Student: A phenylalanine stands out on a helix of our target, the CinA C-terminal domain-containing protein from Pseudomonadota, and a nanobody is modelled against it.

The target sequence is: MERYSDAHLQSLTQALANAMTSGQNMLVTAESCTGGWLAKCCTDRAGSSAWFLYGIVSYSNHAKQRFLNVSPRTLSTFGAVSEQTAAEMAAGALAEPEATISVAITGIAGPTGGSPEKPVGMVCFAWADRTGTVTTATHHFAGNRDEVRRAAVATAIEGLLKTGNMTTGH

The starting nanobody is: QLQLVESGGGLVQAGGSMRLSCAASGFDSNTFMGWHRQAPGKQRELVAKIFLRFTYYDDSVKGRFTISRDNTKNTVYLQMNSLKVEDTAVYYCAAQVRRGLLQYTYWGQGTQVTVSS

Co-folded model of the target and the binder:
Amino acid sequence: MERYSDAHLQSLTQALANAMTSGQNMLVTAESCTGGWLAKCCTDRAGSSAWFLYGIVSYSNHAKQRFLNVSPRTLSTFGAVSEQTAAEMAAGALAEPEATISVAITGIAGPTGGSPEKPVGMVCFAWADRTGTVTTATHHFAGNRDEVRRAAVATAIEGLLKTGNMTTGH
Amino acid sequence: QLQLVESGGGLVQAGGSMRLSCAASGFDSNTFMGWHRQAPGKQRELVAKIFLRFTYYDDSVKGRFTISRDNTKNTVYLQMNSLKVEDTAVYYCAAQVRRGLLQYTYWGQGTQVTVSS
Repeated sequence: MERYSDAHLQSLTQALANAMTSGQNMLVTAESCTGGWLAKCCTDRAGSSAWFLYGIVSYSNHAKQRFLNVSPRTLSTFGAVSEQTAAEMAAGALAEPEATISVAITGIAGPTGGSPEKPVGMVCFAWADRTGTVTTATHHFAGNRDEVRRAAVATAIEGLLKTGNMTTGH
Repeated sequence: QLQLVESGGGLVQAGGSMRLSCAASGFDSNTFMGWHRQAPGKQRELVAKIFLRFTYYDDSVKGRFTISRDNTKNTVYLQMNSLKVEDTAVYYCAAQVRRGLLQYTYWGQGTQVTVSS
């Protein structure tokens, strides 16, 4: 059975809807390599406007700068696929006052676009909230473009489901 | 009326300190605020920015400069320590306001900082 099947993503999204509603959270998303798939998962559910505000697909460096306030120096120094860029994407997505929590995804879904330092399947994440807490992660997913994108969507949701004592760094 | 007014610039000796202020009338705490600088013959560059509790510093000033804001006074500060001659520039306060999905930048008129050797 495929680990990140459509049914699995729907199950994760149901859990996300419950968690966001329970916590009175309003989610915003910032996607690159997943192309809006995370936002689609959120909006597939009736009533999602109670906990999902908007998603931004920032598929270019220009879009990351313009819509998410990612610094040009961050992009030139660390690249679009980096925890530093993901962290700024997540912070930028919180620009709307109603948003309470954000998640950012930037990575290399393949089949091309990788390098020895940043291979295909490398995906960086950030989760942020309005208190200024940021958590980042880097994952290296196996599989083809579809499988990498599915794994990235699932990982973003799983990170949002984590609560309690999570802290930035270390 | 949206207005950004910088103050606190002037002449300072290398190694010294200076604090810039930006009165940000008409902007709320949900606005990205920042300081940019433009040295003679160079392009304007981002020095530091603040949004909520998120801060960013250009590598050339990290550890020496601190951005902060006082929401009760609608004022953003740039504390500049260990100043170098290469910090000499006109410093501009900037605010980015979201209107719909787009962000628009408002600029102050700038304040001159001159660091003498």

How do they meet?

Tutor: That phenylalanine is target F67, and the binder's CDR3 lies against it. CDR1 and CDR2 cover a nonpolar patch at target A91, L94 and A95, bordered by N69, E88 and R130. Numbering is sequential along each chain, with no antibody scheme. All structures and binding effects here are computed, not measured.

Student: Binder N30 hydrogen-bonds to target R130 and the A95 backbone and touches P97, while binder Y56 rests on target S71. Could N30D with Y56K cost the binder some of its grip?

Tutor: Yes, the predicted grip loosens greatly, and no reliable pose emerges. Two new charges at the interface may be hard to accommodate, but neither swap can be singled out.

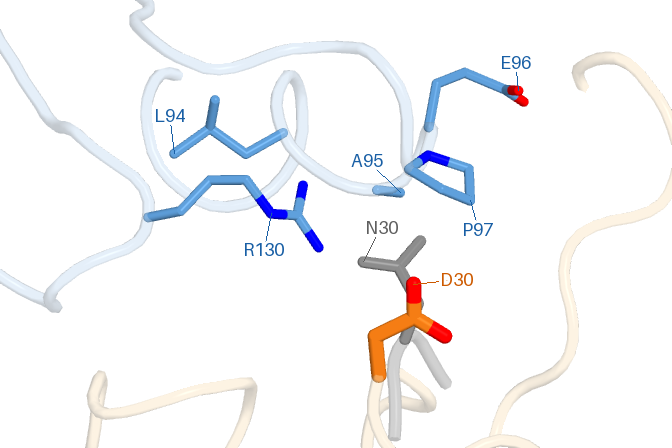
N30D near target A95, P97 and R130, with the old side chain gray, the new one orange and target residues blue. Dashes in these pictures mark polar contacts in a single prediction; the description keeps to bonds found in a majority of the models.

Student: Binder Q96 hydrogen-bonds to target N69. Imagine a version that differs from the start only by Q96K. How would its affinity compare?

Tutor: Its predicted affinity is higher, making it the current lead. Lysine keeps that hydrogen bond, while binder R98 stops resting on target A95. These contacts don't explain the gain.

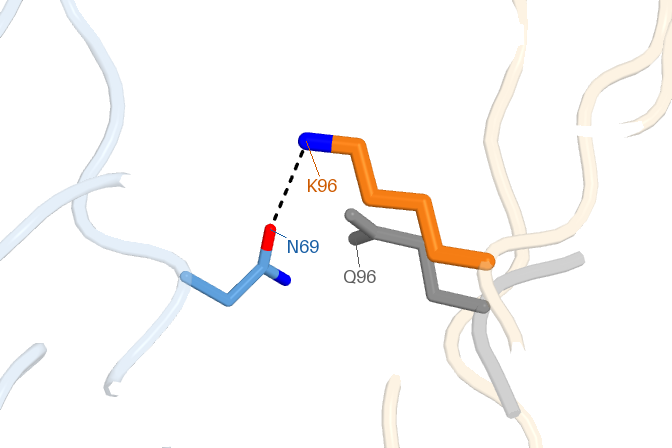
Q96K beside target N69.

Student: Binder R53 lies against target T131, and binder Y56 against target S71. Describe how a variant with R53G and Y56E binds compared with the current lead.

Tutor: It is predicted to bind more weakly. Glycine makes no lasting contact, and the new glutamate presses against target E88. Repulsion between the two acids is a plausible cause, though removing the arginine may contribute.

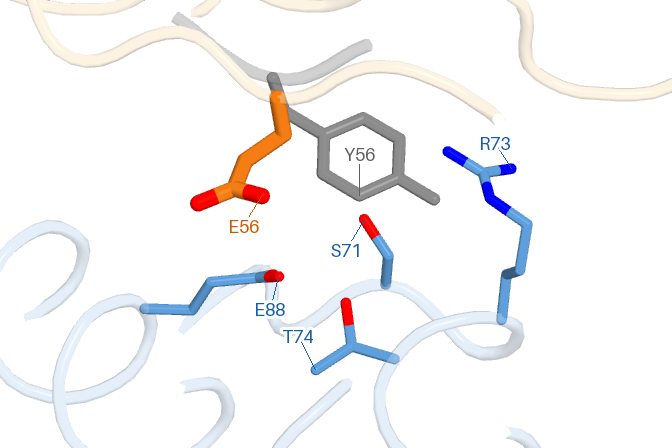
Y56E with target S71, R73 and E88.

Student: Binder L52 leans on target R130. What is your verdict on L52Y: a help, a hindrance, or neither?

Tutor: A large hindrance, by prediction. The variant finds no convincing placement, so there are no contacts to interpret. The larger ring may fit poorly with the loop as it stands.

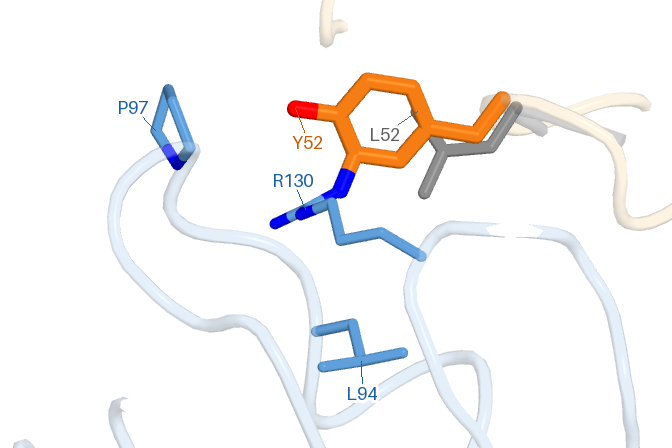
L52Y near target L94, P97 and R130.

Student: Binder F51 covers target L94 and A95. Could F51L weaken the hold?

Tutor: Yes, the modelled hold weakens sharply, leaving the pose uncertain. Leucine is nonpolar too, but smaller, and with its present neighbours it may leave this patch underfilled.

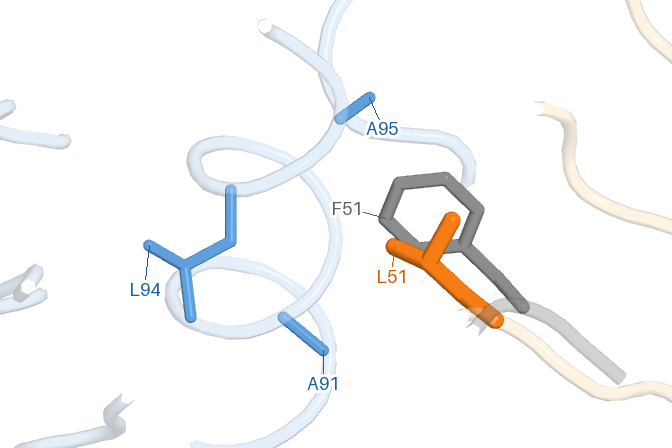
F51L with target A91, L94 and A95.

Student: Binder K49 forms a salt bridge with target E88 and hydrogen-bonds to S71 and the N69 backbone. Binder F54 sits among target A91, L94, A128, G132 and V134. Imagine the current lead with K49Y and F54R. How would affinity compare?

Tutor: It is expected to be far lower, with no dependable pose. One swap removes a charge pairing and the other brings charge to a nonpolar surface, so either could be responsible.

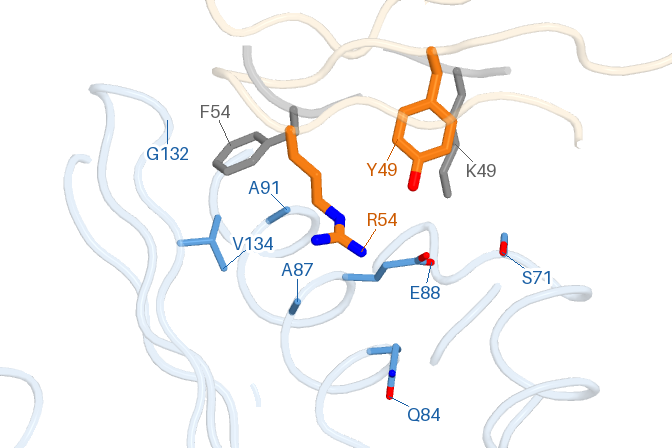
F54R and K49Y with target S71, E88, A91 and V134.

Student: Binder R53 touches target T131, binder D58 forms a salt bridge with target R73, and binder L101 grazes target R66 and F67. Describe binding after R53S, D58W and L101D.

Tutor: It is computed to be much weaker, and the placement is unresolved. Losing the salt bridge may matter, but this trial cannot separate the swaps.

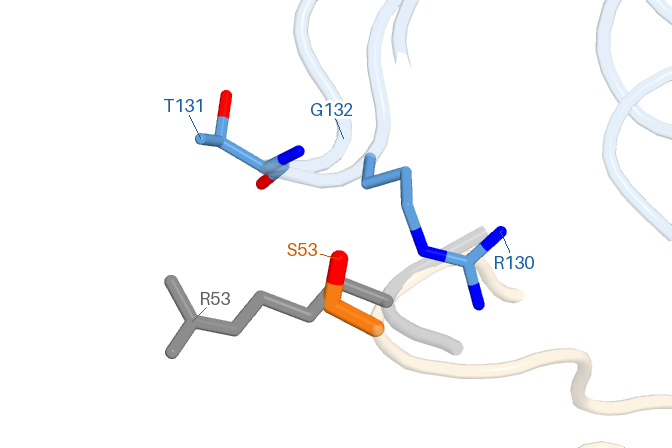
R53S, laid onto the earlier design's pose, near target R130, T131 and G132.

Student: Binder Q103 hydrogen-bonds to the backbone of target R66. Is Q103L a help, a hindrance, or neither?

Tutor: A predicted help, and it joins Q96K in the current lead. Leucine settles against target F67 and N69, and binder L102 picks up contact with F67 too. Covering that aromatic ring probably repays the lost side-chain hydrogen bond.

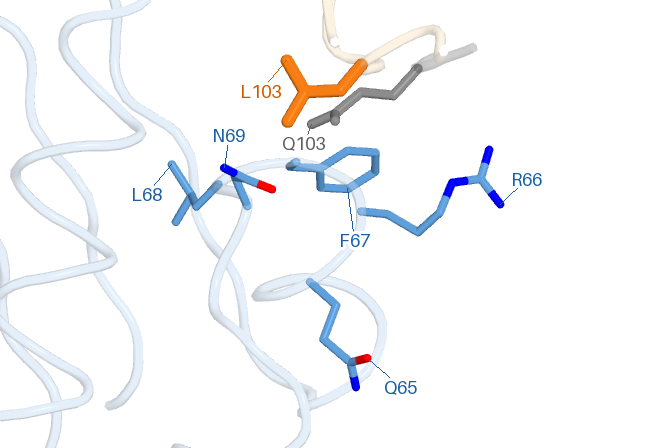
Q103L beside target R66, F67 and N69.

Student: Binder K49 still engages target N69, S71 and E88, while binder R53 skims target T131 and G132. Binder R98 hydrogen-bonds to the backbone of target F67 and G92 and touches A95 and E96. Could K49T, R53N and R98L cost some grip?

Tutor: Yes, a great deal of the predicted grip goes, and no trustworthy pose remains. Three positive charges disappear together, two of them from side chains that appear to be polar anchors.

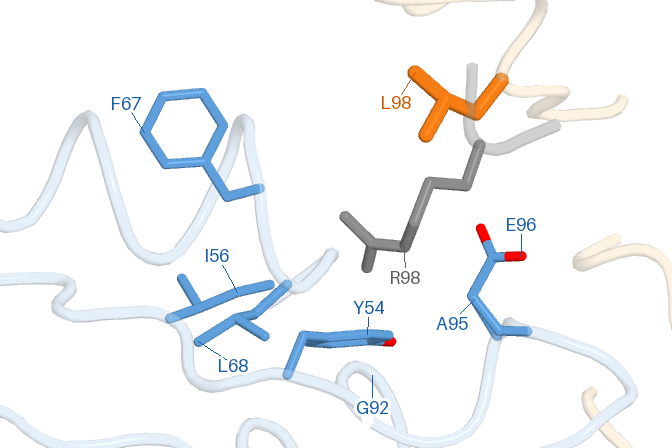
R98L from the combined variant, laid onto the earlier design's pose, near target F67, G92 and E96.

Student: Imagine R98L alone, replacing the side chain that makes those backbone bonds. How would affinity compare with the current lead?

Tutor: Predicted affinity is again far lower, without a settled pose, so this swap suffices for a large loss. Leucine's side chain cannot donate hydrogen bonds to backbone carbonyls, which is the likely reason.

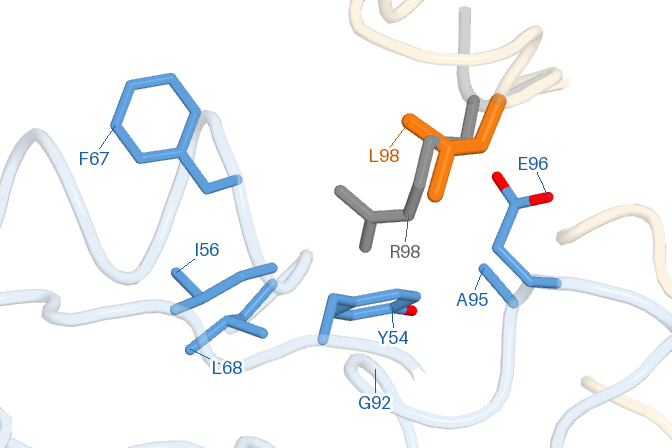
R98L alone, laid onto the earlier design's pose, with target F67, G92 and A95.

Student: Binder F51 contacts target A91, L94 and A95, binder F54 contacts target A91, L94, A128 and G132, and binder Y56 meets target S71. Describe how F51L, F54W and Y56S together affect binding.

Tutor: The variant is predicted to bind more tightly, and all three enter the current lead. Leucine keeps the same partners, tryptophan lies on target E88, A91 and V134, and serine just brushes E88. Binder F32 gains target A91, binder N30 bonds to the target E96 backbone, and binder K96 trades its hydrogen bond with target N69 for simple contact.

Since F51L alone does so badly in the earlier design, context matters. Perhaps the larger tryptophan compensates for the smaller leucine, though nothing isolates that effect.

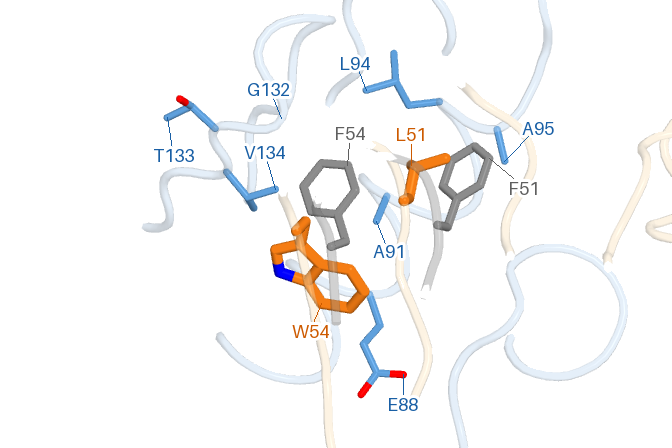
F54W and F51L with target E88, A91, L94 and V134.

Student: Binder R98 now touches and hydrogen-bonds to target Y54, besides bonding to the F67 and G92 backbone. Binder L101 also touches target Y54, and binder R53 skims target T131 and G132. What is your verdict on R53N, R98M and L101M?

Tutor: A major hindrance in the prediction, with no clear pose. Methionine is long but lacks arginine's donors and charge. That fits the R98L result, although the other swaps may add to the loss.

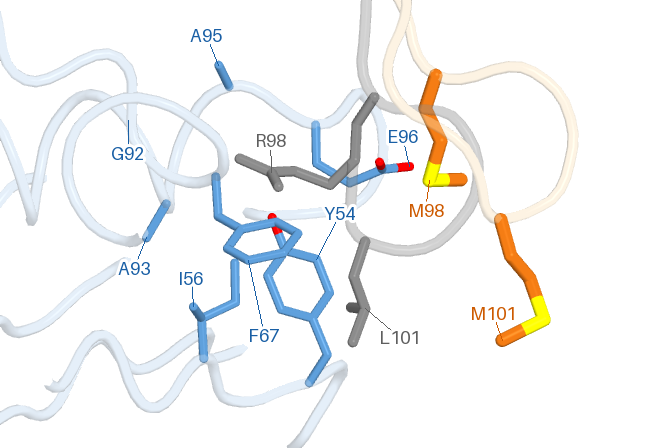
R98M and L101M, laid onto the earlier design's pose, near target Y54, F67 and G92.

Student: Binder L51 covers target A91, L94 and A95, binder R98 holds target Y54, F67 and G92, and binder L103 lies along target F67, L68 and N69. Could L51I, R98K and L103F loosen the grip?

Tutor: No, the predicted grip stays about the same, and the current lead stands. Isoleucine keeps only target A95. Lysine bonds to the target F67 backbone and touches A95, while phenylalanine adds A95 to leucine's former partners. Binder K96 regains its bond to target N69. Lysine seems to do part of arginine's job, and gains may offset losses.

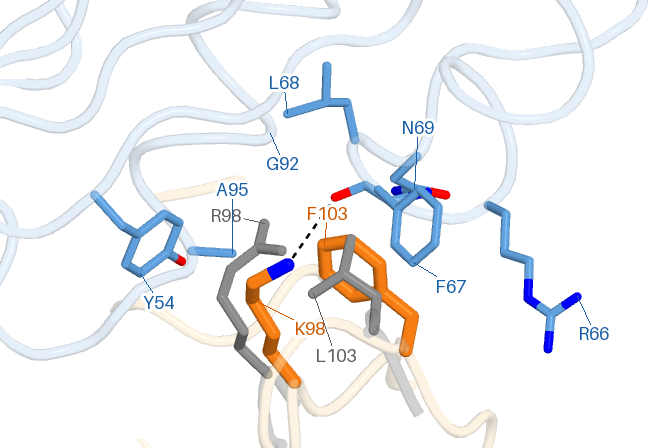
R98K and L103F with target Y54, F67, N69 and A95.

Student: Binder S29 only grazes target R130. Imagine changing nothing but S29N. How would affinity compare?

Tutor: Computed affinity is roughly unchanged, and the swap is not kept. Asparagine makes no persistent contact, suggesting that this edge position contributes little.

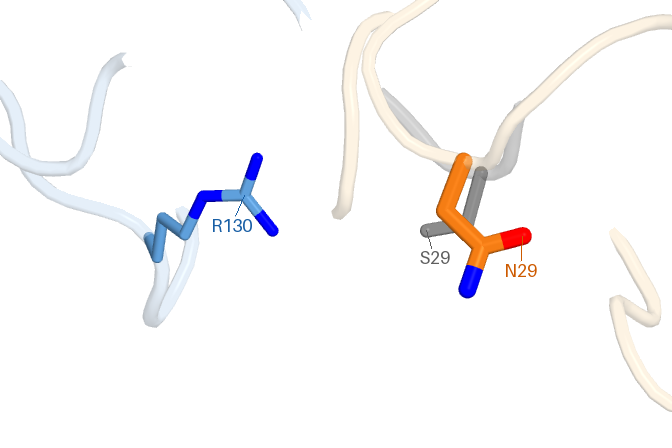
S29N near target R130.

Student: Binder W54 rests on target E88, A91 and V134, binder D58 pairs with target R73, and binder R98 bonds to target Y54, F67 and G92. Describe binding with W54L, D58S and R98G.

Tutor: It is predicted to be far weaker, with no credible pose. Losing the arginine might be enough, but a broad ring and a salt bridge go with it.

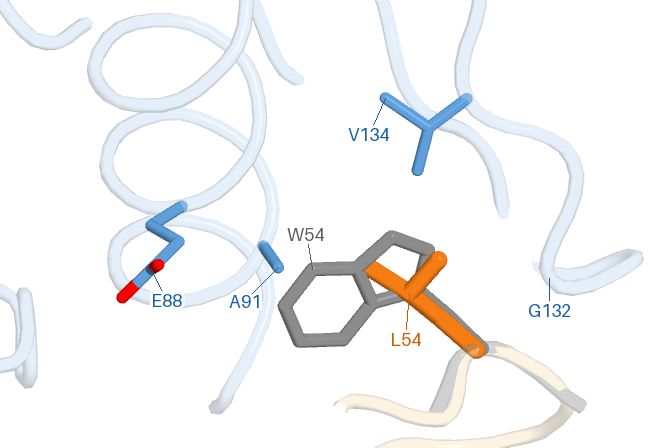
W54L, laid onto the earlier design's pose, with target E88, A91 and V134.

Student: Binder L52 touches target R130 and G132, while binder Y104 has no stable target contact. Are L52Y and Y104E together a help, a hindrance, or neither?

Tutor: A help, the predictions say, and both pass into the current lead. The new tyrosine lies against target L94 and R130, and the glutamate finds no steady partner. Binder W54 gains target G132, and binder R98 gains target E96, whose backbone loses its bond from binder N30.

L52Y alone fares very poorly in the earlier design, so the remodelled CDR2 may now accommodate the ring. An indirect effect of Y104E is also possible.

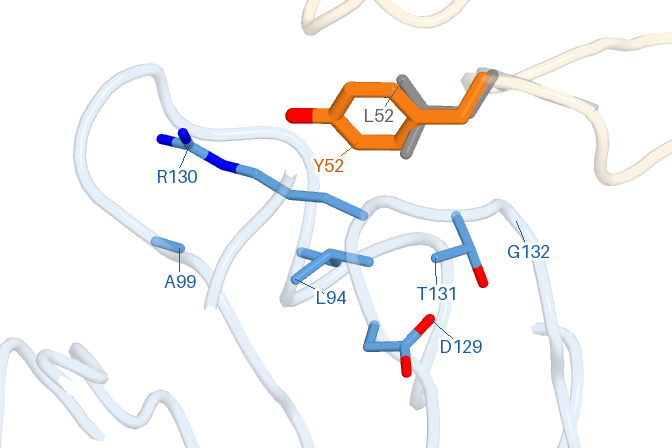
L52Y with target L94, R130 and G132.

Student: Binder N30 touches target P97, binder M33 has no lasting target contact, and binder L102 leans on target R66 and F67. Could N30G, M33L and L102A cost some grip?

Tutor: No, the predicted grip tightens, and this becomes the current lead. Glycine lightly brushes target A95, E96 and P97, the new leucine has no steady partner, and alanine keeps target F67. Binder D28 reaches target P97, binder R53 meets target T131, and binder R98 bonds to the target A95 backbone. Binder L51, Y52 and W54 lose target A91, L94 and G132, respectively. Smaller side chains may let the loops settle differently, but no single swap can take the credit.

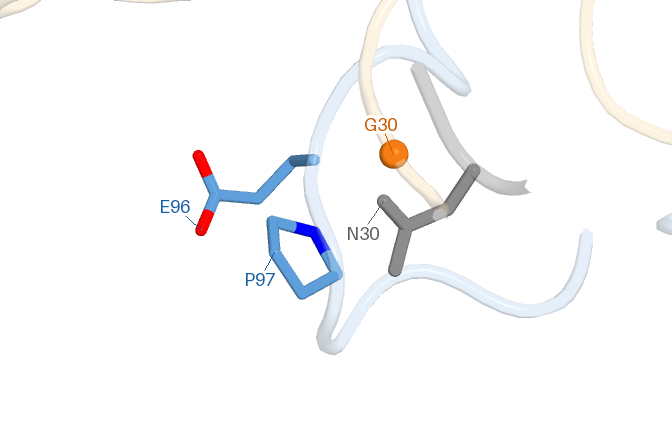
N30G beside target E96 and P97.

Student: Which design comes out best overall?

Tutor: That one, with a confidently modelled interface and far better predicted binding than the start. It carries N30G, M33L, F51L, L52Y, F54W, Y56S, Q96K, L102A, Q103L and Y104E.

Its sequence is: QLQLVESGGGLVQAGGSMRLSCAASGFDSGTFLGWHRQAPGKQRELVAKILYRWTSYDDSVKGRFTISRDNTKNTVYLQMNSLKVEDTAVYYCAAKVRRGLALETYWGQGTQVTVSS

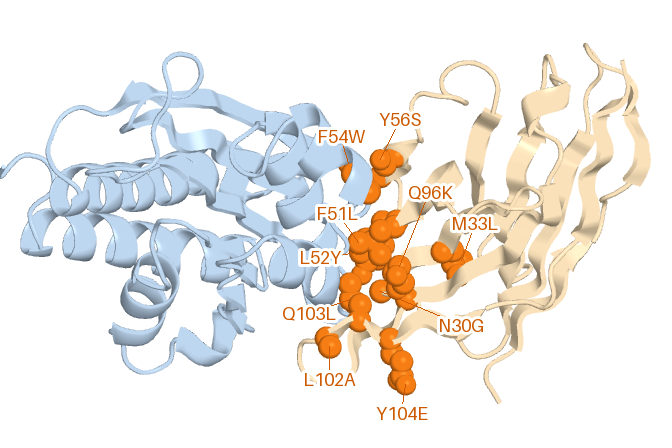
The whole final complex, with the target pale blue, the binder pale orange and side chains that differ from the start as orange spheres.

Student: So what does this target want from a binder?

Tutor: The predictions favor a long, positive hydrogen-bond donor at binder position 98, where arginine reaches target Y54 and the backbone of F67, G92 and A95. They favor a nonpolar side chain at binder 103 against target F67, and lysine over glutamine at binder 96. Binder F32, L51 and W54 cover the patch around target A91, L94 and A95, with binder Y52 on target R130. Salt bridges flank this core, from binder K49 to target E88 and from binder E45 and D58 to target R73, though no trial isolates them.

They disfavor stripping the donors from binder 98 and, less certainly, putting an acid beside target E88 or a charge at binder 54. Side-chain size at binder 51 and 52 is best judged together with the surrounding residues, since a swap that harms predicted binding alone can belong to a better combination.